The target is an F-box domain-containing protein from the fungal group Pleosporineae, and the sequence used may be just one domain of it. The site is largely helical, with flanking loops, and mixes aromatic, aliphatic and charged side chains. The starting design is a 64-residue minibinder.

Target sequence: MATKTPRRSAWRKPLCPSLPAEVWINIFRYHTDLAHLWNVVRRVSPTLRACVERAFAEHFLRDVHIDFQLEKYNLGGRSKRPEVSTRYARRGKGDDKGIAWYRDERPEPSTGKGNGVKGQEHYQKVTHRWEENVKNWKAEMPNYTISIGDLVNDTELPGLSIDVAQREITFDWKEALQLFFCEQDRLRLLKDKFQADTAKKIQANNARLKKGEKLMPSDYPPAWATAEAEMRKEIRRARLKEHYKDDEQMVWAIDSLKHFEQYGAASGHARELKLNPDLPGAGLGEKWFGSVNLVQELYLDEWSCMHRIDTKVEHIRNGT

Starting binder: MLSSSERRRRRRREKEKEFFKDQQERWVRFVSAIAERNGNSGLSDDFIERLKKKFERKLDEFLD

Predicted structure:
Amino acid sequence: MATKTPRRSAWRKPLCPSLPAEVWINIFRYHTDLAHLWNVVRRVSPTLRACVERAFAEHFLRDVHIDFQLEKYNLGGRSKRPEVSTRYARRGKGDDKGIAWYRDERPEPSTGKGNGVKGQEHYQKVTHRWEENVKNWKAEMPNYTISIGDLVNDTELPGLSIDVAQREITFDWKEALQLFFCEQDRLRLLKDKFQADTAKKIQANNARLKKGEKLMPSDYPPAWATAEAEMRKEIRRARLKEHYKDDEQMVWAIDSLKHFEQYGAASGHARELKLNPDLPGAGLGEKWFGSVNLVQELYLDEWSCMHRIDTKVEHIRNGT
Amino acid sequence: MLSSSERRRRRRREKEKEFFKDQQERWVRFVSAIAERNGNSGLSDDFIERLKKKFERKLDEFLD
């Protein structure tokens, strides 16, 4: 006579229902907070991880846009930044399940006479710049934006490569989503902290007013838009310091960005400039000039990248 | 005669140029302060012009 081992049913109960994978995936299709889906739900269990990743693979990757904003120089009379917009083409199978292909959606120019010839020449010049940009990717200015719903960032596309003949890029989409959504979660945490700190500051200011104290403008919390821009700078600079952590000159240059901002931002009085430890030999000569040029380039790259993201967010918000 | 969209585009470009001019001047002051603290008596006109041209090139990259 076979006996069953009793289950320890009274002391453990699942907190979420056991559902078929197809049901979970259908629920996830209507989930509007994709960052929560990727960062939280995906980590609940191996089953939910598989369902979330399958929902992204089958549905959400199609809504990911990777738009390249390439350098303008030497394009004849055109003043507009050349762009290559890519859209989901396919993903790999088997061992390549983590690879996605995104294809250039620009219409090919006509092959006829007149404007067709000039259009084809411009098209090929832009394609060449696209290829160079992908092959010479830089963390500080990748020259693209990634749009997922109303979220926009320019995080790395791990394993990024280009097939010019097919007009496609490829990358590890799971790792790319991990980098993208990790920064969205970090931004959310900074926003939560700002809201908590603002509430505390308001409470403290109210107590001071009850005591008959006067508040100065510096006692008020900063505007939301200003605070968000500073949070985004913090996240970007942390990303770059990690990428360049073994490059002493680059780390120094990244840290110097905050000194520039502090130097020019005070009430119109010059502040004593405090530098991080001086670079070896940084007082004079070519190394000093190289280090200063690096800071300027990083500052301008940061401004450029944030401007591109803001512009894309504005276009999405306005329905363009 | 300028259309309303052309007037809006022109105002945006003018605001962006003012922003870049301010940043150029702040940057020149910042670099000058670093040079002074490191014992450099001043910046050459060629060096200052290179700094300003980098800002101008970035502005040209982002204006349509």
């Amino acid at each position: 006579m076979a006996t069953k081992t009793p289950r320890r049913s009274a002391w453990r109960k699942p907190l979420c229902p056991s559902l078929p994978a197809e049901v979970w995936i259908n629920i996830f299709r209507y989930h509007t907070d994709l960052a929560h889906l990727w960062n939280v739900v995906r980590r609940v269990s191996p089953t939910l991880r598989a369902c979330v990743e399958r929902a992204f693979a089958e549905h959400f990757l199609r809504d990911v846009h990777i738009d390249f904003q390439l350098e303008k120089y030497n394009l004849g009379g055109r003043s507009k930044r050349p762009e290559v917009s890519t859209r989901y083409a396919r993903r790999g199978k088997g061992d390549d399940k983590g690879i996605a292909w995104y294809r250039d959606e620009r219409p090919e120019p006509s092959t006829g006479k007149g404007n067709g010839v000039k259009g084809q020449e411009h098209y090929q010049k832009v394609t060449h710049r696209w290829e160079e940009n992908v092959k010479n990717w830089k963390a500080e200015m990748p020259n693209y934006t990634i749009s997922i719903g109303d979220l926009v960032n320019d995080t790395e596309l791990p394993g990024l490569s280009i097939d010019v003949a097919q007009r496609e890029i490829t990358f590890d989409w799971k790792e790319a989503l991990q980098l993208f959504f990790c920064e969205q979660d970090r931004l959310r945490l900074l926003k939560d902290k700002f809201q908590a700190d603002t509430a505390k500051k308001i409470q403290a200011n109210n107590a001071r007013l009850k005591k008959g104290e006067k508040l100065m403008p510096s006692d008020y919390p900063p505007a939301w838009a200003t605070a968000e821009a500073e949070m985004r700078k913090e996240i970007r600079r942390a990303r770059l310091k990690e990428h360049y952590k073994d490059d002493e000159q680059m780390v120094w240059a990244i840290d110097s960005l905050k000194h520039f901002e502090q130097y020019g931002a005070a009430s119109g009085h010059a502040r004593e400039l405090k530098l991080n430890p001086d670079l070896p030999g940084a007082g004079l000569g070519e190394k000093w000039f190289g280090s200063v040029n690096l800071v300027q380039e990083l500052y301008l790259d940061e401004w450029s990248c944030m401007h591109r993201i803001d512009t894309k967010v504005e276009h999405i918000r306005n329905g363009t | 005669m300028l259309s309303s969209s052309e007037r809006r585009r022109r105002r945006r470009r003018e605001k962006e140029k003012e922003f870049f001019k301010d940043q150029q001047e702040r940057w020149v002051r910042f670099v000058s302060a670093i040079a002074e603290r490191n014992g450099n008596s001043g910046l050459s006109d060629d060096f200052i012009e290179r700094l300003k041209k980098k800002f101008e090139r970035k502005l040209d990259e982002f204006l349509d």

Nothing here is measured experimentally: all structures and effects on binding are computed. Residues numbered up to 64 are the binder's, and higher numbers are the target's. Each variant derives from, and is compared with, the parent sequence, meaning the best design so far.

The first variant has arginine in place of loop residue Asn40 and glutamate in place of Lys58 in helix 2. Neither has defined contacts, since the starting design cannot be placed reliably on the target. Relative to the parent sequence, the predicted interaction is weaker. The variant's placement is also uncertain, so contacts offer no explanation, and it is discarded.

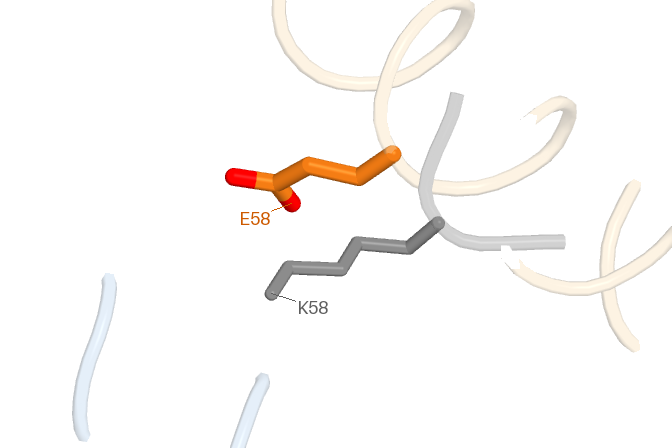
Glutamate in place of Lys58, with the old binder laid onto the new pose; close-ups show old side chains gray, new ones orange and target residues blue, though none of the last is near enough here. These views use one predicted model apiece and draw its polar contacts as dashes; the text follows the consensus of the predictions, so the two can differ.

Next, phenylalanine stands in place of Trp27 in helix 1 and isoleucine in place of Leu51 in helix 2, again with no earlier contacts to consult. The pair makes for a far better predicted binder and becomes the parent sequence. A well-defined complex emerges, with Phe27 against Phe260, Val292, Val295 and Gln296. Ile51 also meets Gln296, hydrogen-bonding to it through its own backbone. The smaller ring may fit this mostly nonpolar patch better than tryptophan, although the two contributions cannot be separated.

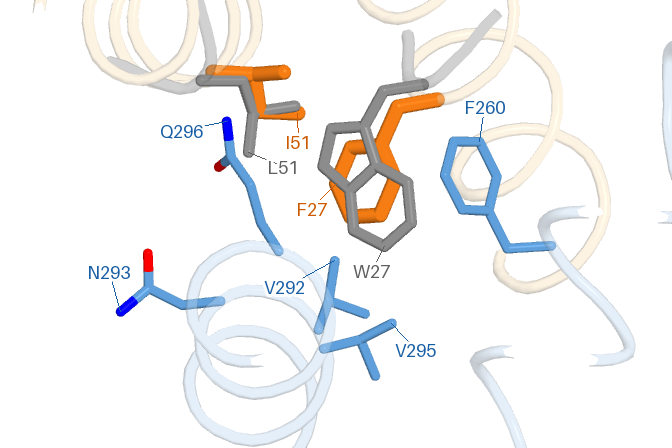
Phenylalanine in place of Trp27 and isoleucine in place of Leu51, with target Phe260, Val292, Val295 and Gln296.

Another variant carries glutamine in place of Phe55, which lies against Gln296, Tyr299 and Leu300 from helix 2, and methionine in place of Leu63, a loop residue with no persistent contact. In the model, this seems to disfavor complex formation strongly. No dependable binding mode remains, plausibly because a polar amide cannot replace the ring's hydrophobic packing. The parent sequence stands.

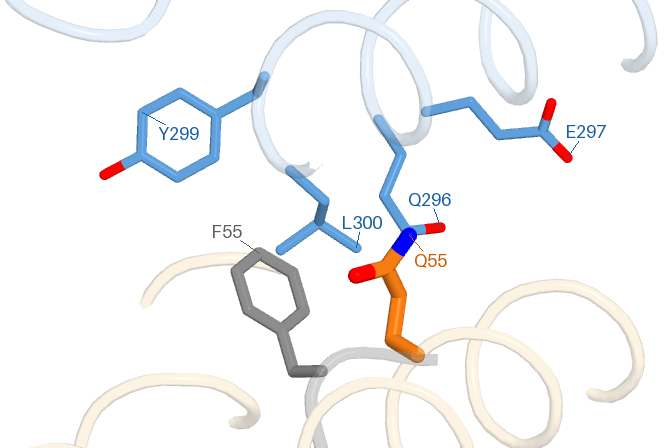
Glutamine in place of Phe55, laid onto the earlier pose, with target Gln296, Tyr299 and Leu300.

In helix 1, lysine in place of Arg26 is combined with tyrosine in place of Arg37. Arg26 hydrogen-bonds to the backbone of Phe260 and Glu261 and contacts Ala265, while Arg37 only grazes Leu275. By prediction, the pair likely leaves complex formation unaffected, and it is not retained. Lys26 keeps those hydrogen bonds, suggesting that either cation serves, and Tyr37 settles against Leu275 without evident benefit.

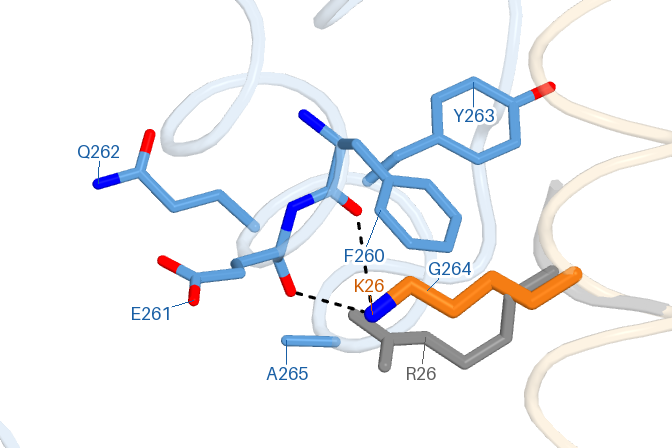
Lysine in place of Arg26, with target Phe260, Glu261, Gly264 and Ala265.

Also in helix 1, leucine goes in place of Phe20, which rests on Trp303, and threonine in place of Val31, which contacts Trp288 and Val292. Given these substitutions, the model expects greatly diminished binding, and they are dropped. Leu20 hardly reaches Trp303, Thr31 retains only Val292, and packing on His259 and His307 is lost elsewhere. Less contact with the tryptophans, and a hydroxyl in nonpolar surroundings, may both contribute.

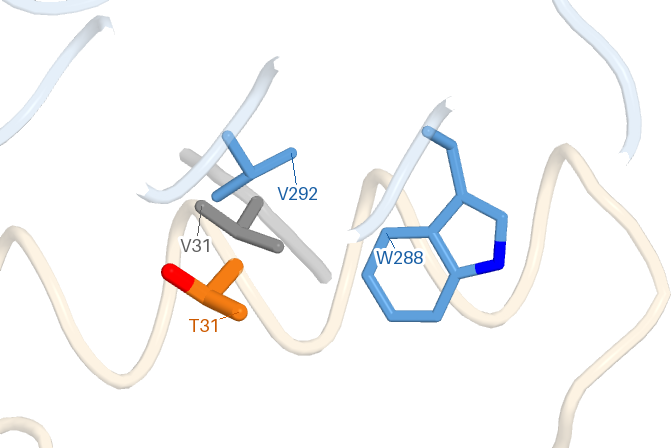
Threonine in place of Val31, with target Trp288 and Val292.

Serine in place of Arg37 is tested with alanine in place of Asn40; the original residues merely brush Leu275 and Trp288, respectively. Predicted affinity stays about as it is, as does the parent sequence. Ser37 contacts Lys274, and Ala40 has no consistent partner. Both positions appear peripheral.

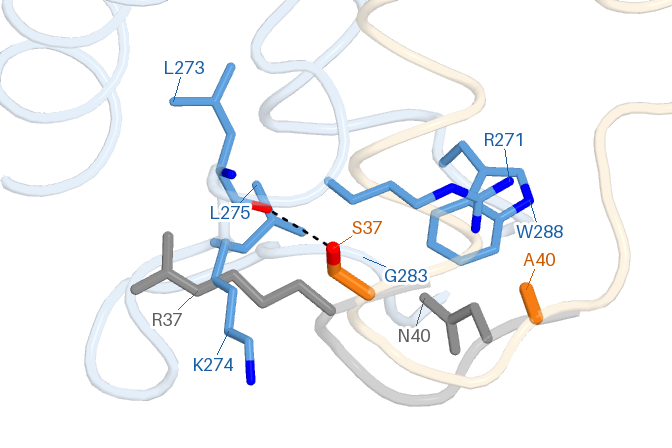
Serine in place of Arg37 and alanine in place of Asn40, with target Lys274, Leu275 and Trp288.

The next variant has glutamate in place of Ala35, a helix 1 residue resting on Trp288, and methionine in place of Arg37, at the edge of Leu275. The predicted interaction is much weaker than that of the parent sequence, which is kept. Glu35 hydrogen-bonds to Trp288 and Met37 contacts Leu275, but Ile51 loses its packing on Gln296 and Lys58 its hydrogen bond to Ser304. Since position 37 tolerates other residues, the likelier cause is a larger, charged side chain crowding Trp288.

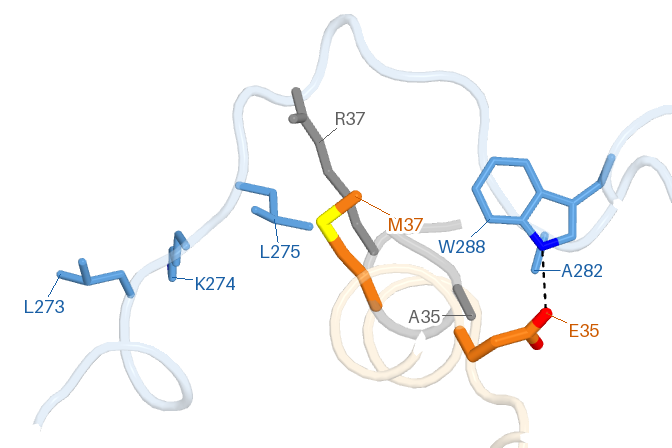
Glutamate in place of Ala35 and methionine in place of Arg37, with target Leu275 and Trp288.

Alanine in place of Arg29, which lies on Tyr263 from helix 1, accompanies leucine in place of Phe62, which contacts Arg81, Trp303, Ser304, His307 and Arg308 from helix 2. The result is an essentially unchanged predicted binder, and it is not adopted. Ala29 scarcely meets Tyr263, while Leu62 keeps Trp303 and Ser304. The wider reach of both original residues seems dispensable.

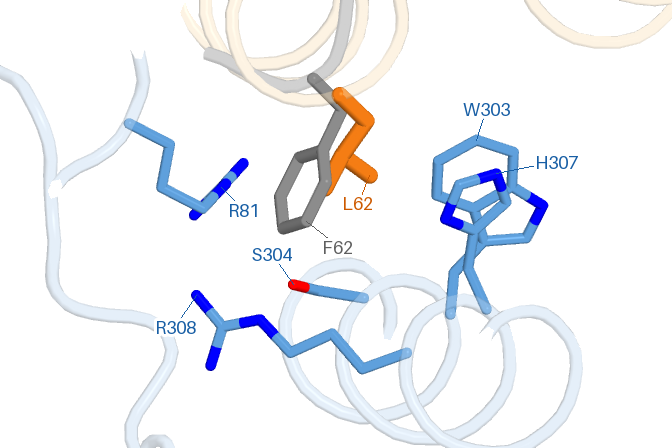
Leucine in place of Phe62, with target Arg81, Trp303, Ser304, His307 and Arg308.

Glutamate is then put in place of both Ile34 and Lys54. Ile34, in helix 1, contacts Leu275 and Trp288. Lys54, in helix 2, hydrogen-bonds to Asn293, lies along Gln296 and forms a salt bridge with Glu297. The computed effect appears to be strongly against complex formation, and the variant is set aside. Its position on the target becomes uncertain. Burying a charge at 34 and setting an acid opposite Glu297 could each account for this.

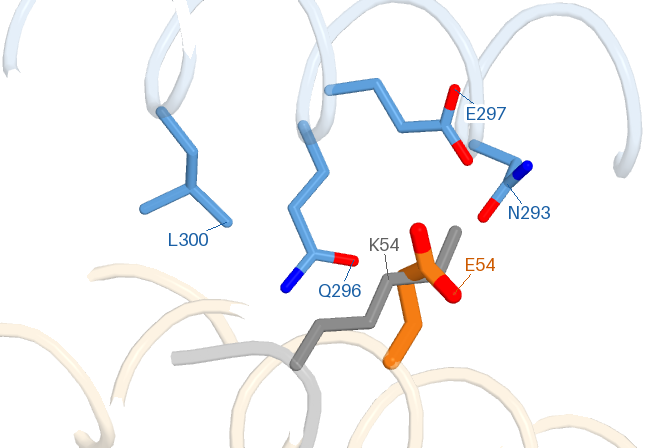
Glutamate in place of Lys54, laid onto the earlier pose, with target Asn293, Gln296 and Glu297.

Tyrosine in place of Phe27, the ring among Phe260, Val292, Val295 and Gln296, is paired with glutamine in place of Leu43, a loop residue without lasting target contact. The model indicates that this likely disfavors complex formation by a wide margin, so neither is kept. The binder no longer docks reliably. As with tryptophan, the patch may not accommodate a ring larger or more polar than phenylalanine's, though Gln43 could also disturb the binder's own fold.

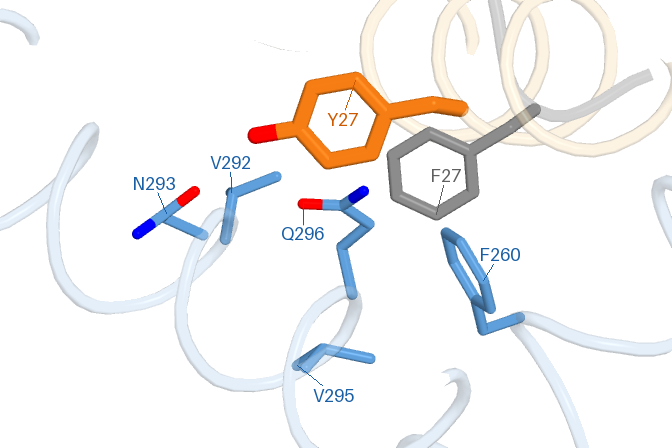
Tyrosine in place of Phe27, with target Phe260, Val292, Val295 and Gln296.

A further variant has arginine in place of Ala33, which faces Tyr263 from helix 1, and leucine in place of Lys58, which contacts Leu300 and hydrogen-bonds to Ser304. Given both, expected binding is sharply diminished, and the parent sequence remains. No trustworthy complex is obtained. Arginine may be too bulky beside Tyr263, and leucine lacks the amine that suits an acidic stretch of the target.

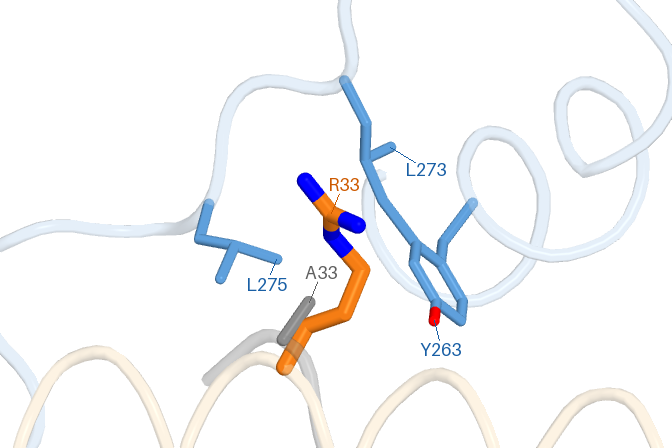
Arginine in place of Ala33, with target Tyr263, Leu273 and Leu275.

Glutamine in place of Arg29, on Tyr263, comes with leucine in place of neighboring Phe30, which contacts His259, Phe260 and Tyr263. The pair greatly weakens predicted affinity and is rejected. The binding mode is again unresolved. Because alanine is tolerated at 29, loss of the Phe30 ring from this aromatic cluster is the more probable cause.

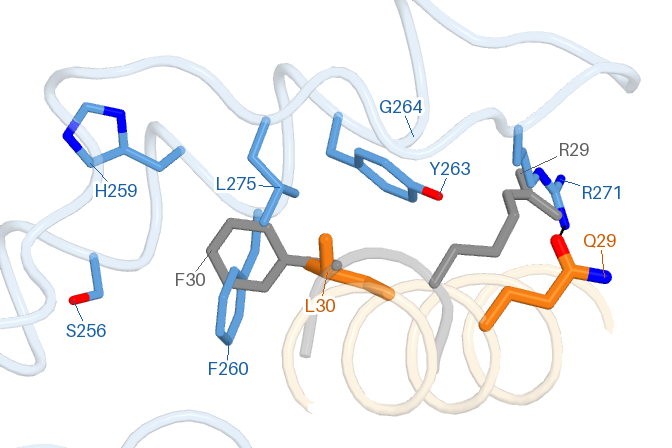
Glutamine in place of Arg29 and leucine in place of Phe30, with target His259, Phe260 and Tyr263.

Lysine in place of Arg26, the donor to the Phe260 and Glu261 backbone, returns alongside glutamine in place of Glu16, a helix 1 residue that skims His307. The predicted interaction is stronger, and this becomes the parent sequence. Lys26 keeps those bonds, adds one to the Tyr263 backbone and lies against Phe260 and Tyr263. Gln16 lightly touches Trp303 and His307. The earlier Lys26 variant shows no gain, so removing a negative charge near an acidic surface may matter, but neither substitution is tested alone.

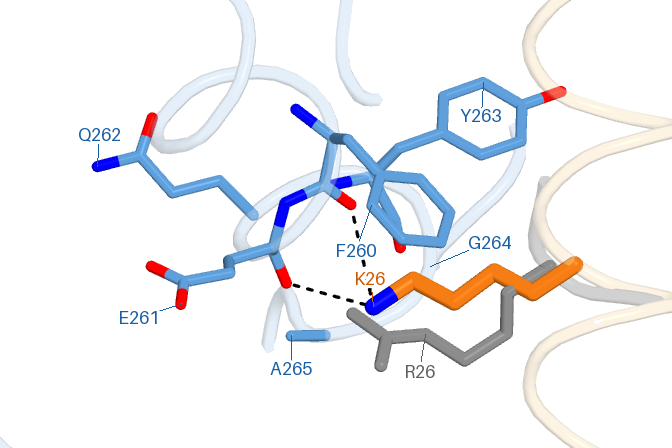
Lysine in place of Arg26, with target Phe260, Glu261 and Tyr263.

In helix 2, glutamine goes in place of Glu61 and isoleucine in place of Phe62. Glu61 hydrogen-bonds to the Lys72 backbone but sits against the like-charged Glu71; Phe62 contacts Arg81, Trp303, Ser304 and His307. These make for a better predicted binder, and both are carried forward. Gln61 preserves the hydrogen bond and contacts Glu71, Lys72 and Leu75, while Ile62 lies on Leu300, Trp303 and Ser304. Relief of charge repulsion is a plausible contributor, offsetting the loss of the salt bridge between Lys54 and Glu297.

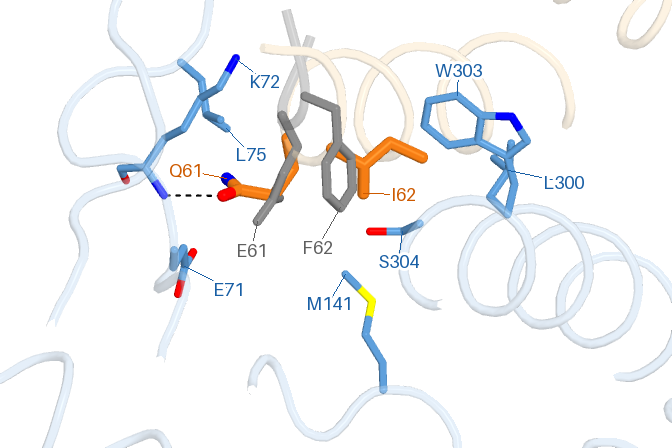
Glutamine in place of Glu61 and isoleucine in place of Phe62, with the old binder laid onto the new pose, beside target Glu71, Lys72, Leu300 and Trp303.

Alanine in place of Arg37, which now contacts Leu273 and hydrogen-bonds to its backbone, is combined with glutamine in place of Phe47, which rests on Trp288 and Phe289 from helix 2. In the model, complex formation seems unaffected, and the parent sequence is retained. Ala37 only grazes Leu273 and Pro277, and Gln47 keeps Phe289. New packing of Ala35 and Leu43 on Trp288 may compensate for the missing ring.

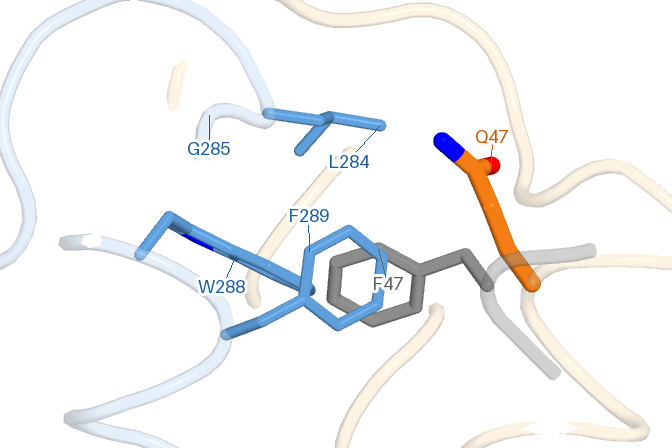
Glutamine in place of Phe47, with target Trp288 and Phe289.

The best design overall carries Gln16, Lys26, Phe27, Ile51, Gln61 and Ile62. It is predicted to bind far better than the starting design, with a confidently modelled interface.

Final binder: MLSSSERRRRRRREKQKEFFKDQQEKFVRFVSAIAERNGNSGLSDDFIERIKKKFERKLDQILD

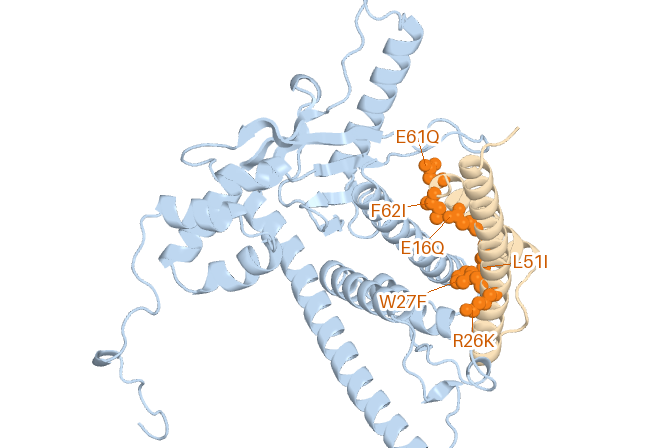
The whole final complex, with the target pale blue, the binder pale orange and side chains that differ from the start as orange spheres.

With the caveat that all substitutions come in pairs, the predictions favor a hydrophobic face spanning both binder helices. Phe27 sits against Phe260, Val292 and Val295, Phe30 among His259, Phe260 and Tyr263, Phe20 on Trp303, and Phe55 on Gln296 and Leu300. Aliphatic side chains suit positions 31 and 34 beside Trp288, 51 beside Val292 and 62 beside Trp303, while alanine suits 33 and 35.

Around this core, the predictions favor a cation at 26 for the backbone of Phe260 and Glu261, lysines at 54 and 58 near Glu297 and Asp301, and neutral amides at 16 and 61. Positions 37 and 40, and possibly 29 and 47, allow more freedom. The changes to avoid are tryptophan or tyrosine at 27, smaller or polar replacements in the hydrophobic face, long charged residues at 33 or 35, and acids facing the target's glutamates.